Interviewer: Which surface does this minibinder cover?

Designer: An exposed strand edge, a neighboring helix and nearby loops on a DUF6968 family protein from the Burkholderia cepacia complex. All structures and binding effects discussed here are inferred by computation, not observed.

Interviewer: The target sequence is: MRKAPMNELRPISHNFSTLVASRNFEFFKDGVSSVILVEVGVPVQDVETIIDLDWRCPVRITDGKLIKVYCAIGVDSYQSLALAFRLVRNILEERAADRGGEIRFLESNSPENLYDC

The 73-residue starting binder is: MARRYEPLEAKEPGPDLSGIKKKTFEVNGVRVIFKRDGEGFNVLIYIPNVPPMFISLTQEEARRFVRYLEEQQ

Folding the sequences together gives this model.
């Protein structure tokens, strides 16, 4: 097993342990608002590659009864964490588009205010 | 930029992705979504029973990955 092909590497973990940062986003459509909670966890170096281990930064998104964990994959903890914030924007924009509404935080819908501060 | 394994052999070019903002593949139960970010792409990968993965690829890495995905149809 030590010479297994790359496609036999261990599956990426769903584990979310220690919180690093969180934000309550608001989803608005047709005068109705709801909360999407985003939680970013501590990066973990447990993603197998052929040579060594890469990092994953877990992102848990709670949207009503739907709870889903995503991971951003980076070569170090810094990159995985930075990519986690890009992942958040990507998912929230996709959901807003799919549902025909908008994402807001502190009464702003500008991407800069939503994701960069 | 995510770390990648680069073989010593010549790399085959992929399709030109100029002007593409978003591209989605669904191949063998796997969904892969490319979204342009500057010169490269952010890529979200959905595989059954695996947490969705988010990676960053250079333009050249994205071209090779797109070629691979097209060959798997």
């Amino acid at each position: 097993m030590r010479k297994a092909p790359m496609n036999e590497l261990r599956p990426i973990s769903h584990n979310f342990s220690t919180l690093v940062a969180s934000r309550n986003f608001e989803f608005f459509k047709d005068g109705v608002s709801s909360v999407i909670l985003v939680e970013v966890g501590v990066p973990v170096q447990d993603v197998e590659t052929i040579i060594d281990l890469d990092w994953r930064c877990p992102v848990r998104i709670t949207d009503g009864k739907l709870i889903k964990v995503y991971c951003a994959i980076g070569v170090d903890s810094y990159q995985s964490l930075a990519l986690a914030f890009r992942l958040v924007r990507n998912i929230l924009e996709e959901r807003a588009a799919d549902r025909g509404g908008e994402i807001r935080f502190l009464e702003s819908n500008s991407p800069e205010n939503l994701y960069d501060c | 930029m995510a770390r990648r394994y680069e073989p010593l052999e010549a790399k085959e070019p992929g399709p030109d992705l100029s002007g593409i903002k978003k591209k989605t593949f669904e191949v063998n139960g796997v969904r892969v979504i490319f979204k342009r970010d500057g010169e490269g792409f952010n890529v979200l990968i959905y595989i059954p029973n695996v947490p969705p993965m988010f990676i960053s690829l250079t333009q050249e890495e994205a071209r090779r990955f797109v070629r691979y995905l097209e060959e798997q149809q």

What does V50L do to a binder loop valine that grazes target I12 and H14?

Designer: Predicted affinity decreases sharply. No reliable binding arrangement emerges, perhaps because leucine fits poorly against this target loop.

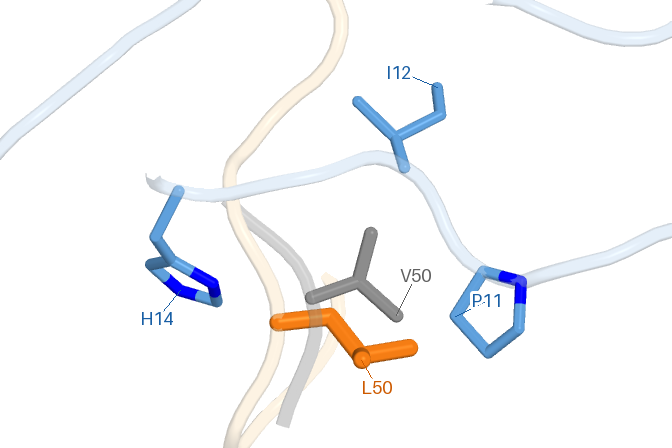
V50L overlaid on the earlier pose near target P11, I12 and H14, with the old side chain gray, the new one orange and target residues blue. Only one of the repeated predictions is pictured each time, with dashes for its possible hydrogen bonds; the description keeps to bonds found in a majority of the models.

Interviewer: Next door, binder P51 rests against target I12, H14 and C71. What about P51D?

Designer: It is predicted to be very damaging, leaving the binder's placement uncertain. Aspartate probably loosens the loop while bringing charge to a largely nonpolar patch.

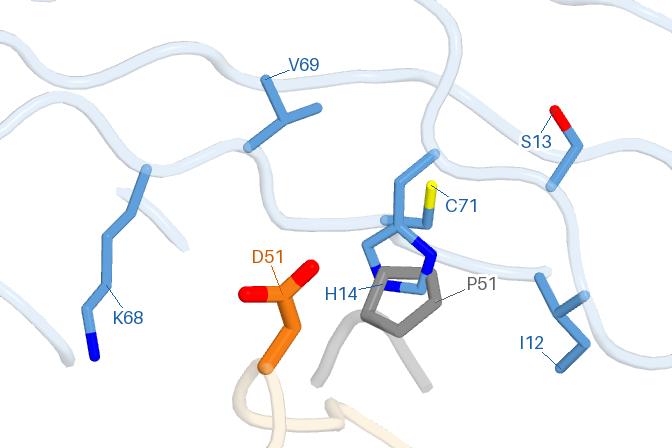
P51D beside target I12, H14 and C71.

Interviewer: And M53W, where the binder's fourth strand meets target I12 and I73?

Designer: That mutant underperforms in silico and has no dependable pose. Tryptophan may be too bulky beside those isoleucines.

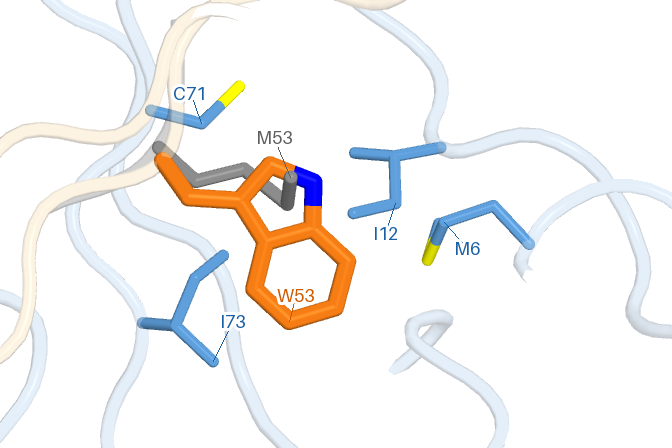
M53W with target M6, I12, C71 and I73.

Interviewer: Binder F54 makes backbone hydrogen bonds with target C71 and I73, and its ring lies against L83, R86, L87 and N90 on the target helix. How does F54M fare?

Designer: It is expected to reduce affinity. The contacts are unresolved, but flexible methionine plausibly covers the helix less well than a flat ring.

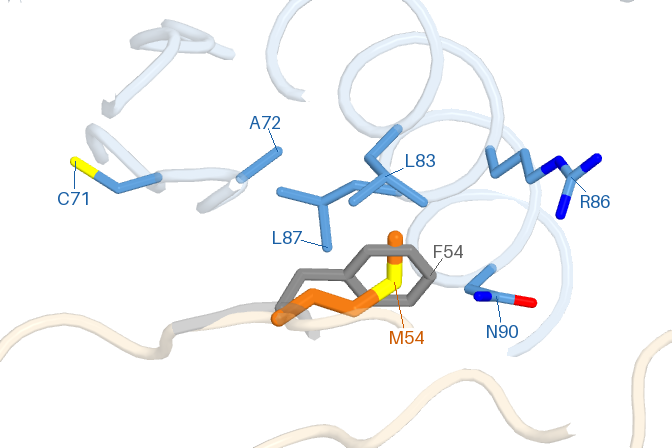
F54M among target L83, R86, L87 and N90.

Interviewer: What about F54K at the same site?

Designer: The predicted effect is strongly negative, with no convincing complex. Lysine would likely put positive charge near target R86 and two leucines.

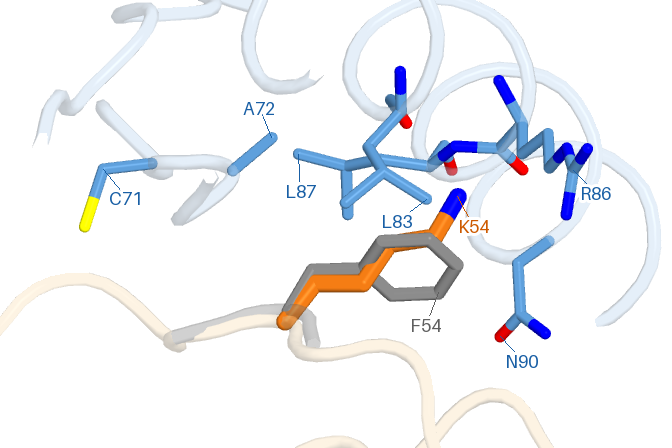
F54K overlaid on the earlier pose near target L83, R86 and L87.

Interviewer: L44F changes a residue on the binder's third strand that brushes target L87, N90 and I91. What happens?

Designer: Predicted affinity drops steeply, and the binder cannot be placed reliably. Light contact need not mean spare room, and the ring may crowd the helix.

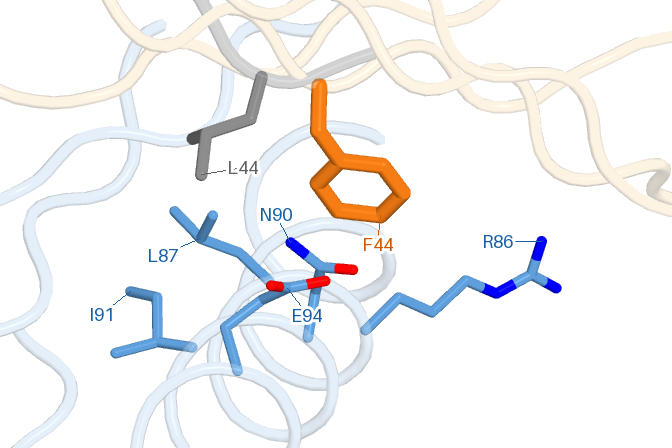
L44F facing target L87, N90 and I91.

Interviewer: Back at the binder's phenylalanine against that helix, what does F54L do?

Designer: It underperforms badly in silico, without a settled pose. Hydrophobic character alone seems insufficient there.

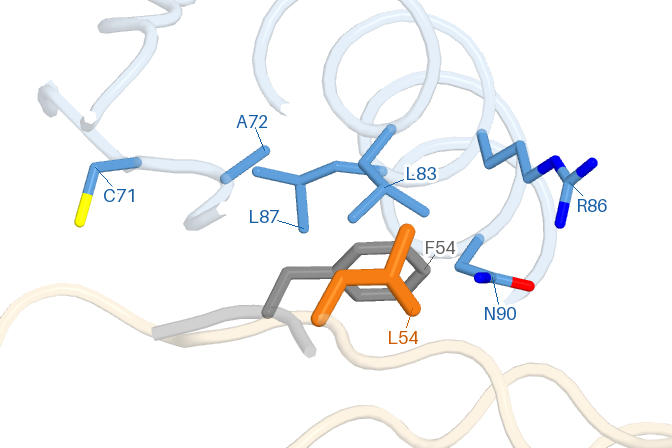
F54L near target L83, R86, L87 and N90.

Interviewer: D37, on the binder's second strand, forms a salt bridge with target R86. What follows from D37T?

Designer: It is expected to reduce affinity greatly. No trustworthy arrangement appears, probably because neutral threonine cannot preserve the charge pair.

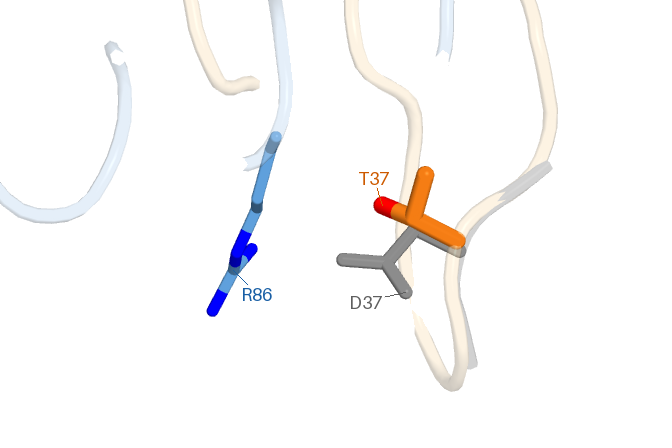
D37T overlaid on the earlier pose beside target R86.

Interviewer: And F54I, replacing the ring beside target L83 and L87?

Designer: The predicted effect is negative, though less severe than with leucine. With neither pose resolved, contacts cannot explain that difference.

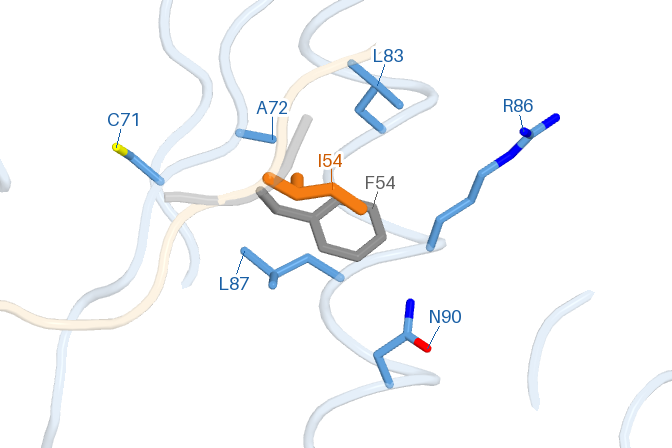
F54I with target L83, R86, L87 and N90.

Interviewer: What does M53Q do where the binder's methionine touches target I12 and I73?

Designer: It is expected to enhance affinity and becomes the current lead. Glutamine keeps both contacts. Binder M1 and R4 now meet target Q79 and V75, respectively, while binder R3 leaves V75 and binder K35 leaves target N90. A similarly slender chain with a polar tip may suit a partly exposed site.

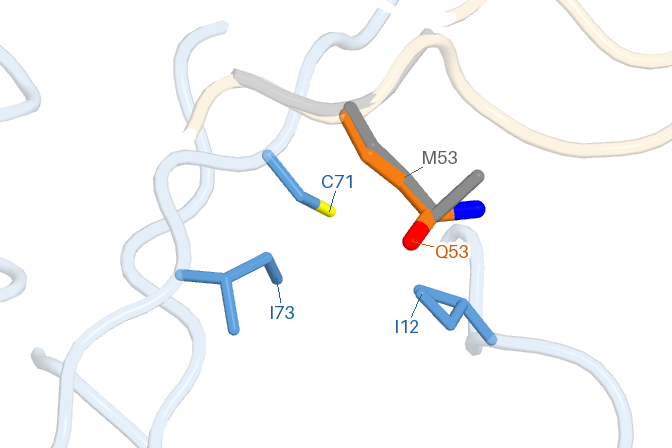
M53Q beside target I12, C71 and I73.

Interviewer: With Q53 in place, binder F54 still lies against the target helix. How does F54L do now?

Designer: It is predicted to be highly damaging. Again no clear pose forms, suggesting that the ring still matters.

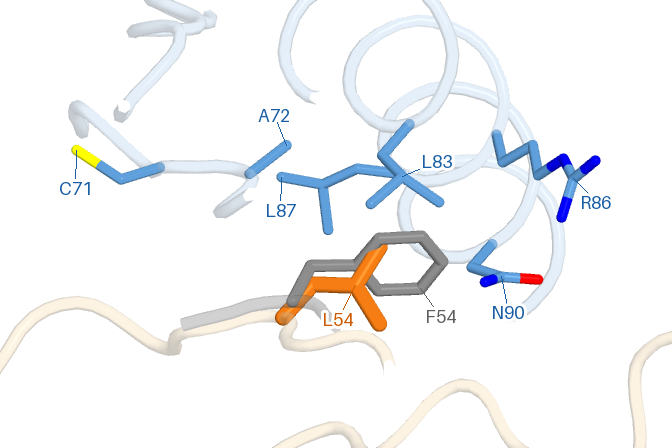
F54L among target L83, R86, L87 and N90.

Interviewer: What about Q53I, at the binder's contact with target I12 and I73?

Designer: Predicted affinity falls far below the current lead's, and the placement is uncertain. Taken with tryptophan, this suggests a preference for flexible, unbranched chains.

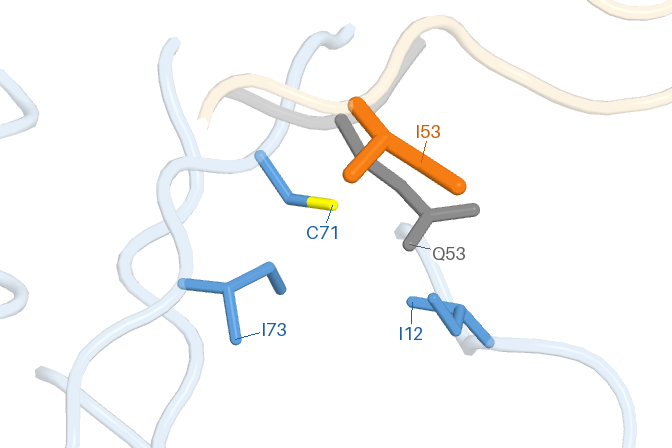
Q53I near target I12, C71 and I73.

Interviewer: And D37P, at the aspartate paired with target R86?

Designer: This mutant underperforms heavily in silico and yields no credible complex. Like threonine, proline removes the charge, and it may also distort the strand.

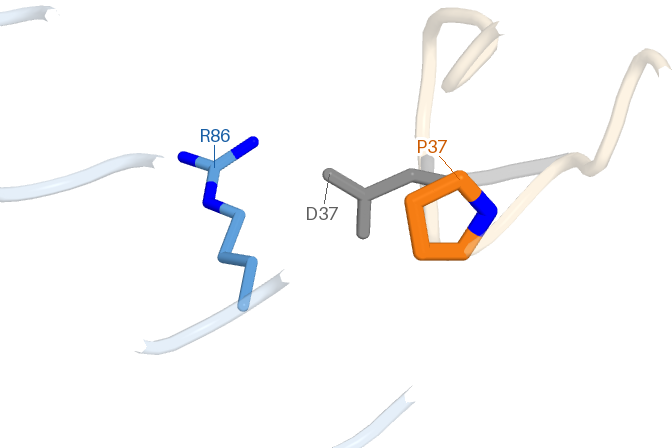
D37P overlaid on the earlier pose near target R86.

Interviewer: V50Q revisits the binder valine skimming target I12 and H14. What is the result?

Designer: Predicted affinity increases greatly, so V50Q joins M53Q in the current lead. Q50 sits against target P11 and hydrogen bonds to the I12 backbone. The binder shifts, bringing its R3 to target T49, while its R4 trades target V75 for L9 and the R10 backbone. Glutamine probably anchors the loop through a bond that valine and leucine side chains cannot make.

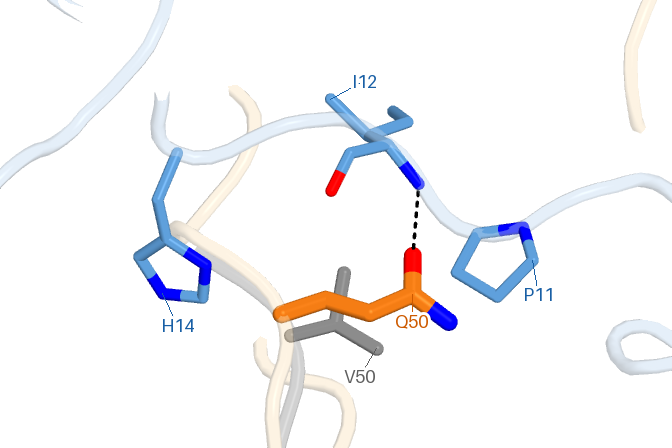
V50Q with target P11, I12 and H14.

Interviewer: Y5, in the binder's first helix, leans on target M6. What does Y5E do?

Designer: It is expected to reduce affinity. Glutamate finds no lasting partner and the pose moves. Binder Q53 gains contact with target I73, but binder R3 and R4 lose target T49, L9 and R10. The tyrosine may help position this helix.

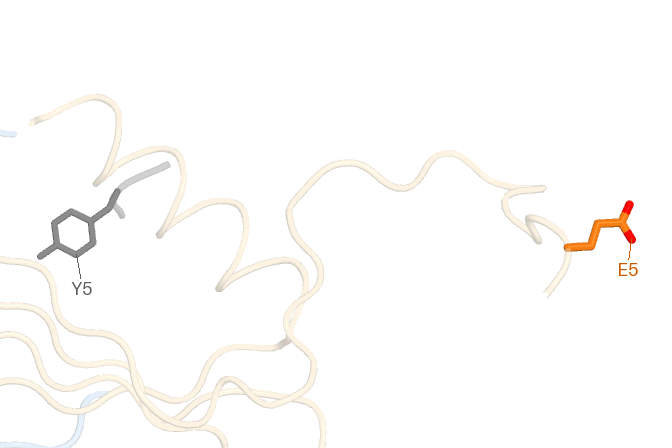
Y5E with the old binder overlaid on the new pose and no target residue close enough to draw.

Interviewer: How about Q50T, where glutamine meets target P11 and the I12 backbone?

Designer: The predicted effect is strongly negative. Threonine only grazes target H14, and in the shifted pose binder R3 loses target T49 and D54, while binder R4 loses target L9. Threonine is polar but probably too short for that backbone bond.

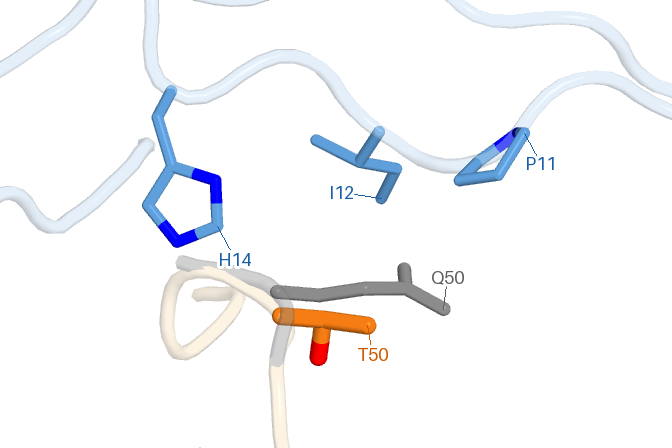
Q50T beside target P11, I12 and H14.

Interviewer: E9L changes a binder loop residue with no consistent target contact. How does it fare?

Designer: It outperforms by a wide margin in silico and is added to the current lead. The new leucine's backbone hydrogen bonds to target K3. Binder A2 reaches target I73, and binder R3 adds hydrogen bonds with target D54 and V75. The side chain's role is unclear, though it may favor a different local conformation.

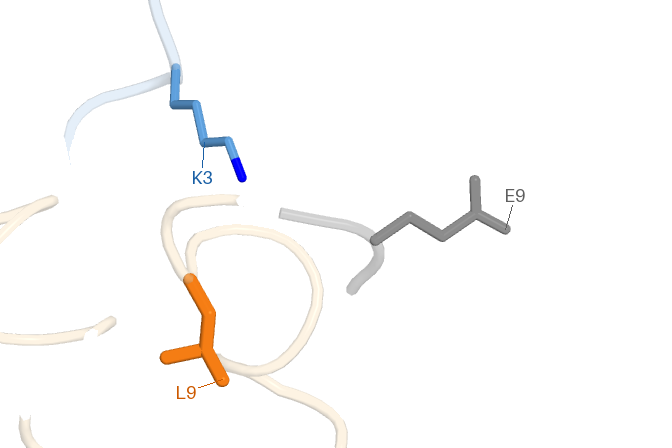
E9L near target K3, with the old binder overlaid on the new pose.

Interviewer: K35, on the binder's second strand, now forms a salt bridge with target E94. What about K35R?

Designer: It is predicted to be tolerated, with essentially no change, so lysine stays. Arginine keeps the bridge, although binder Y68 and Q72 lose hydrogen bonds to the backbones of target M6 and K3. Either positive residue seems adequate.

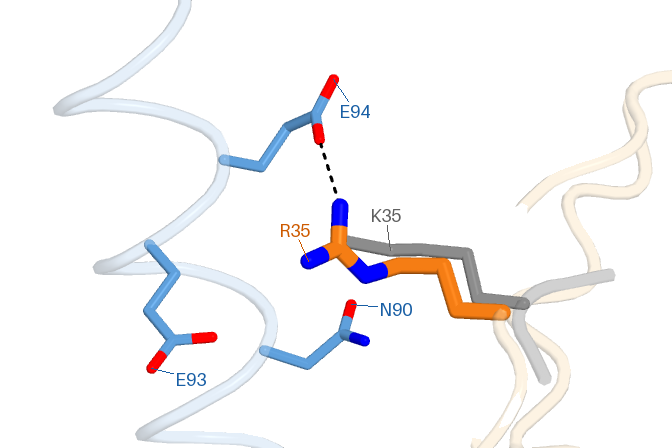
K35R with target N90, E93 and E94.

Interviewer: Which design is best overall?

Designer: M53Q+V50Q+E9L, whose predicted affinity is far above the starting binder's. Its sequence is: MARRYEPLLAKEPGPDLSGIKKKTFEVNGVRVIFKRDGEGFNVLIYIPNQPPQFISLTQEEARRFVRYLEEQQ

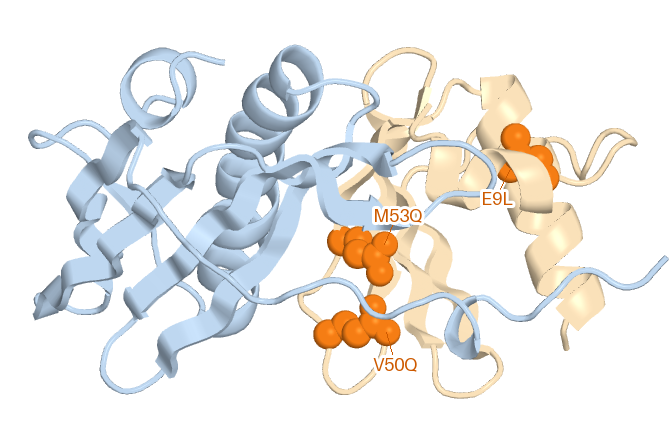
The whole final complex, with the target pale blue, the binder pale orange and the M53Q+V50Q+E9L side chains as orange spheres.

Interviewer: What does this target want from a binder?

Designer: The predictions favor backbone pairing of binder P52 and F54 with the target strand at C71 and I73, with the phenylalanine ring against the adjacent helix. On the binder, they also favor glutamine at 50 to reach the target backbone, proline at 51 and a slender glutamine at 53. Aspartate at 37 complements target R86, and lysine or arginine at 35 complements target E94.

Near the binder's N terminus, the models favor tyrosine at 5 against target M6 and leucine over glutamate at 9, with binder R3 and R4 extending the interface. They argue against replacing the ring at 54, enlarging 44 to phenylalanine, putting bulky or branched residues at 53, using leucine or threonine at 50, placing aspartate at 51 or removing the charge at 37.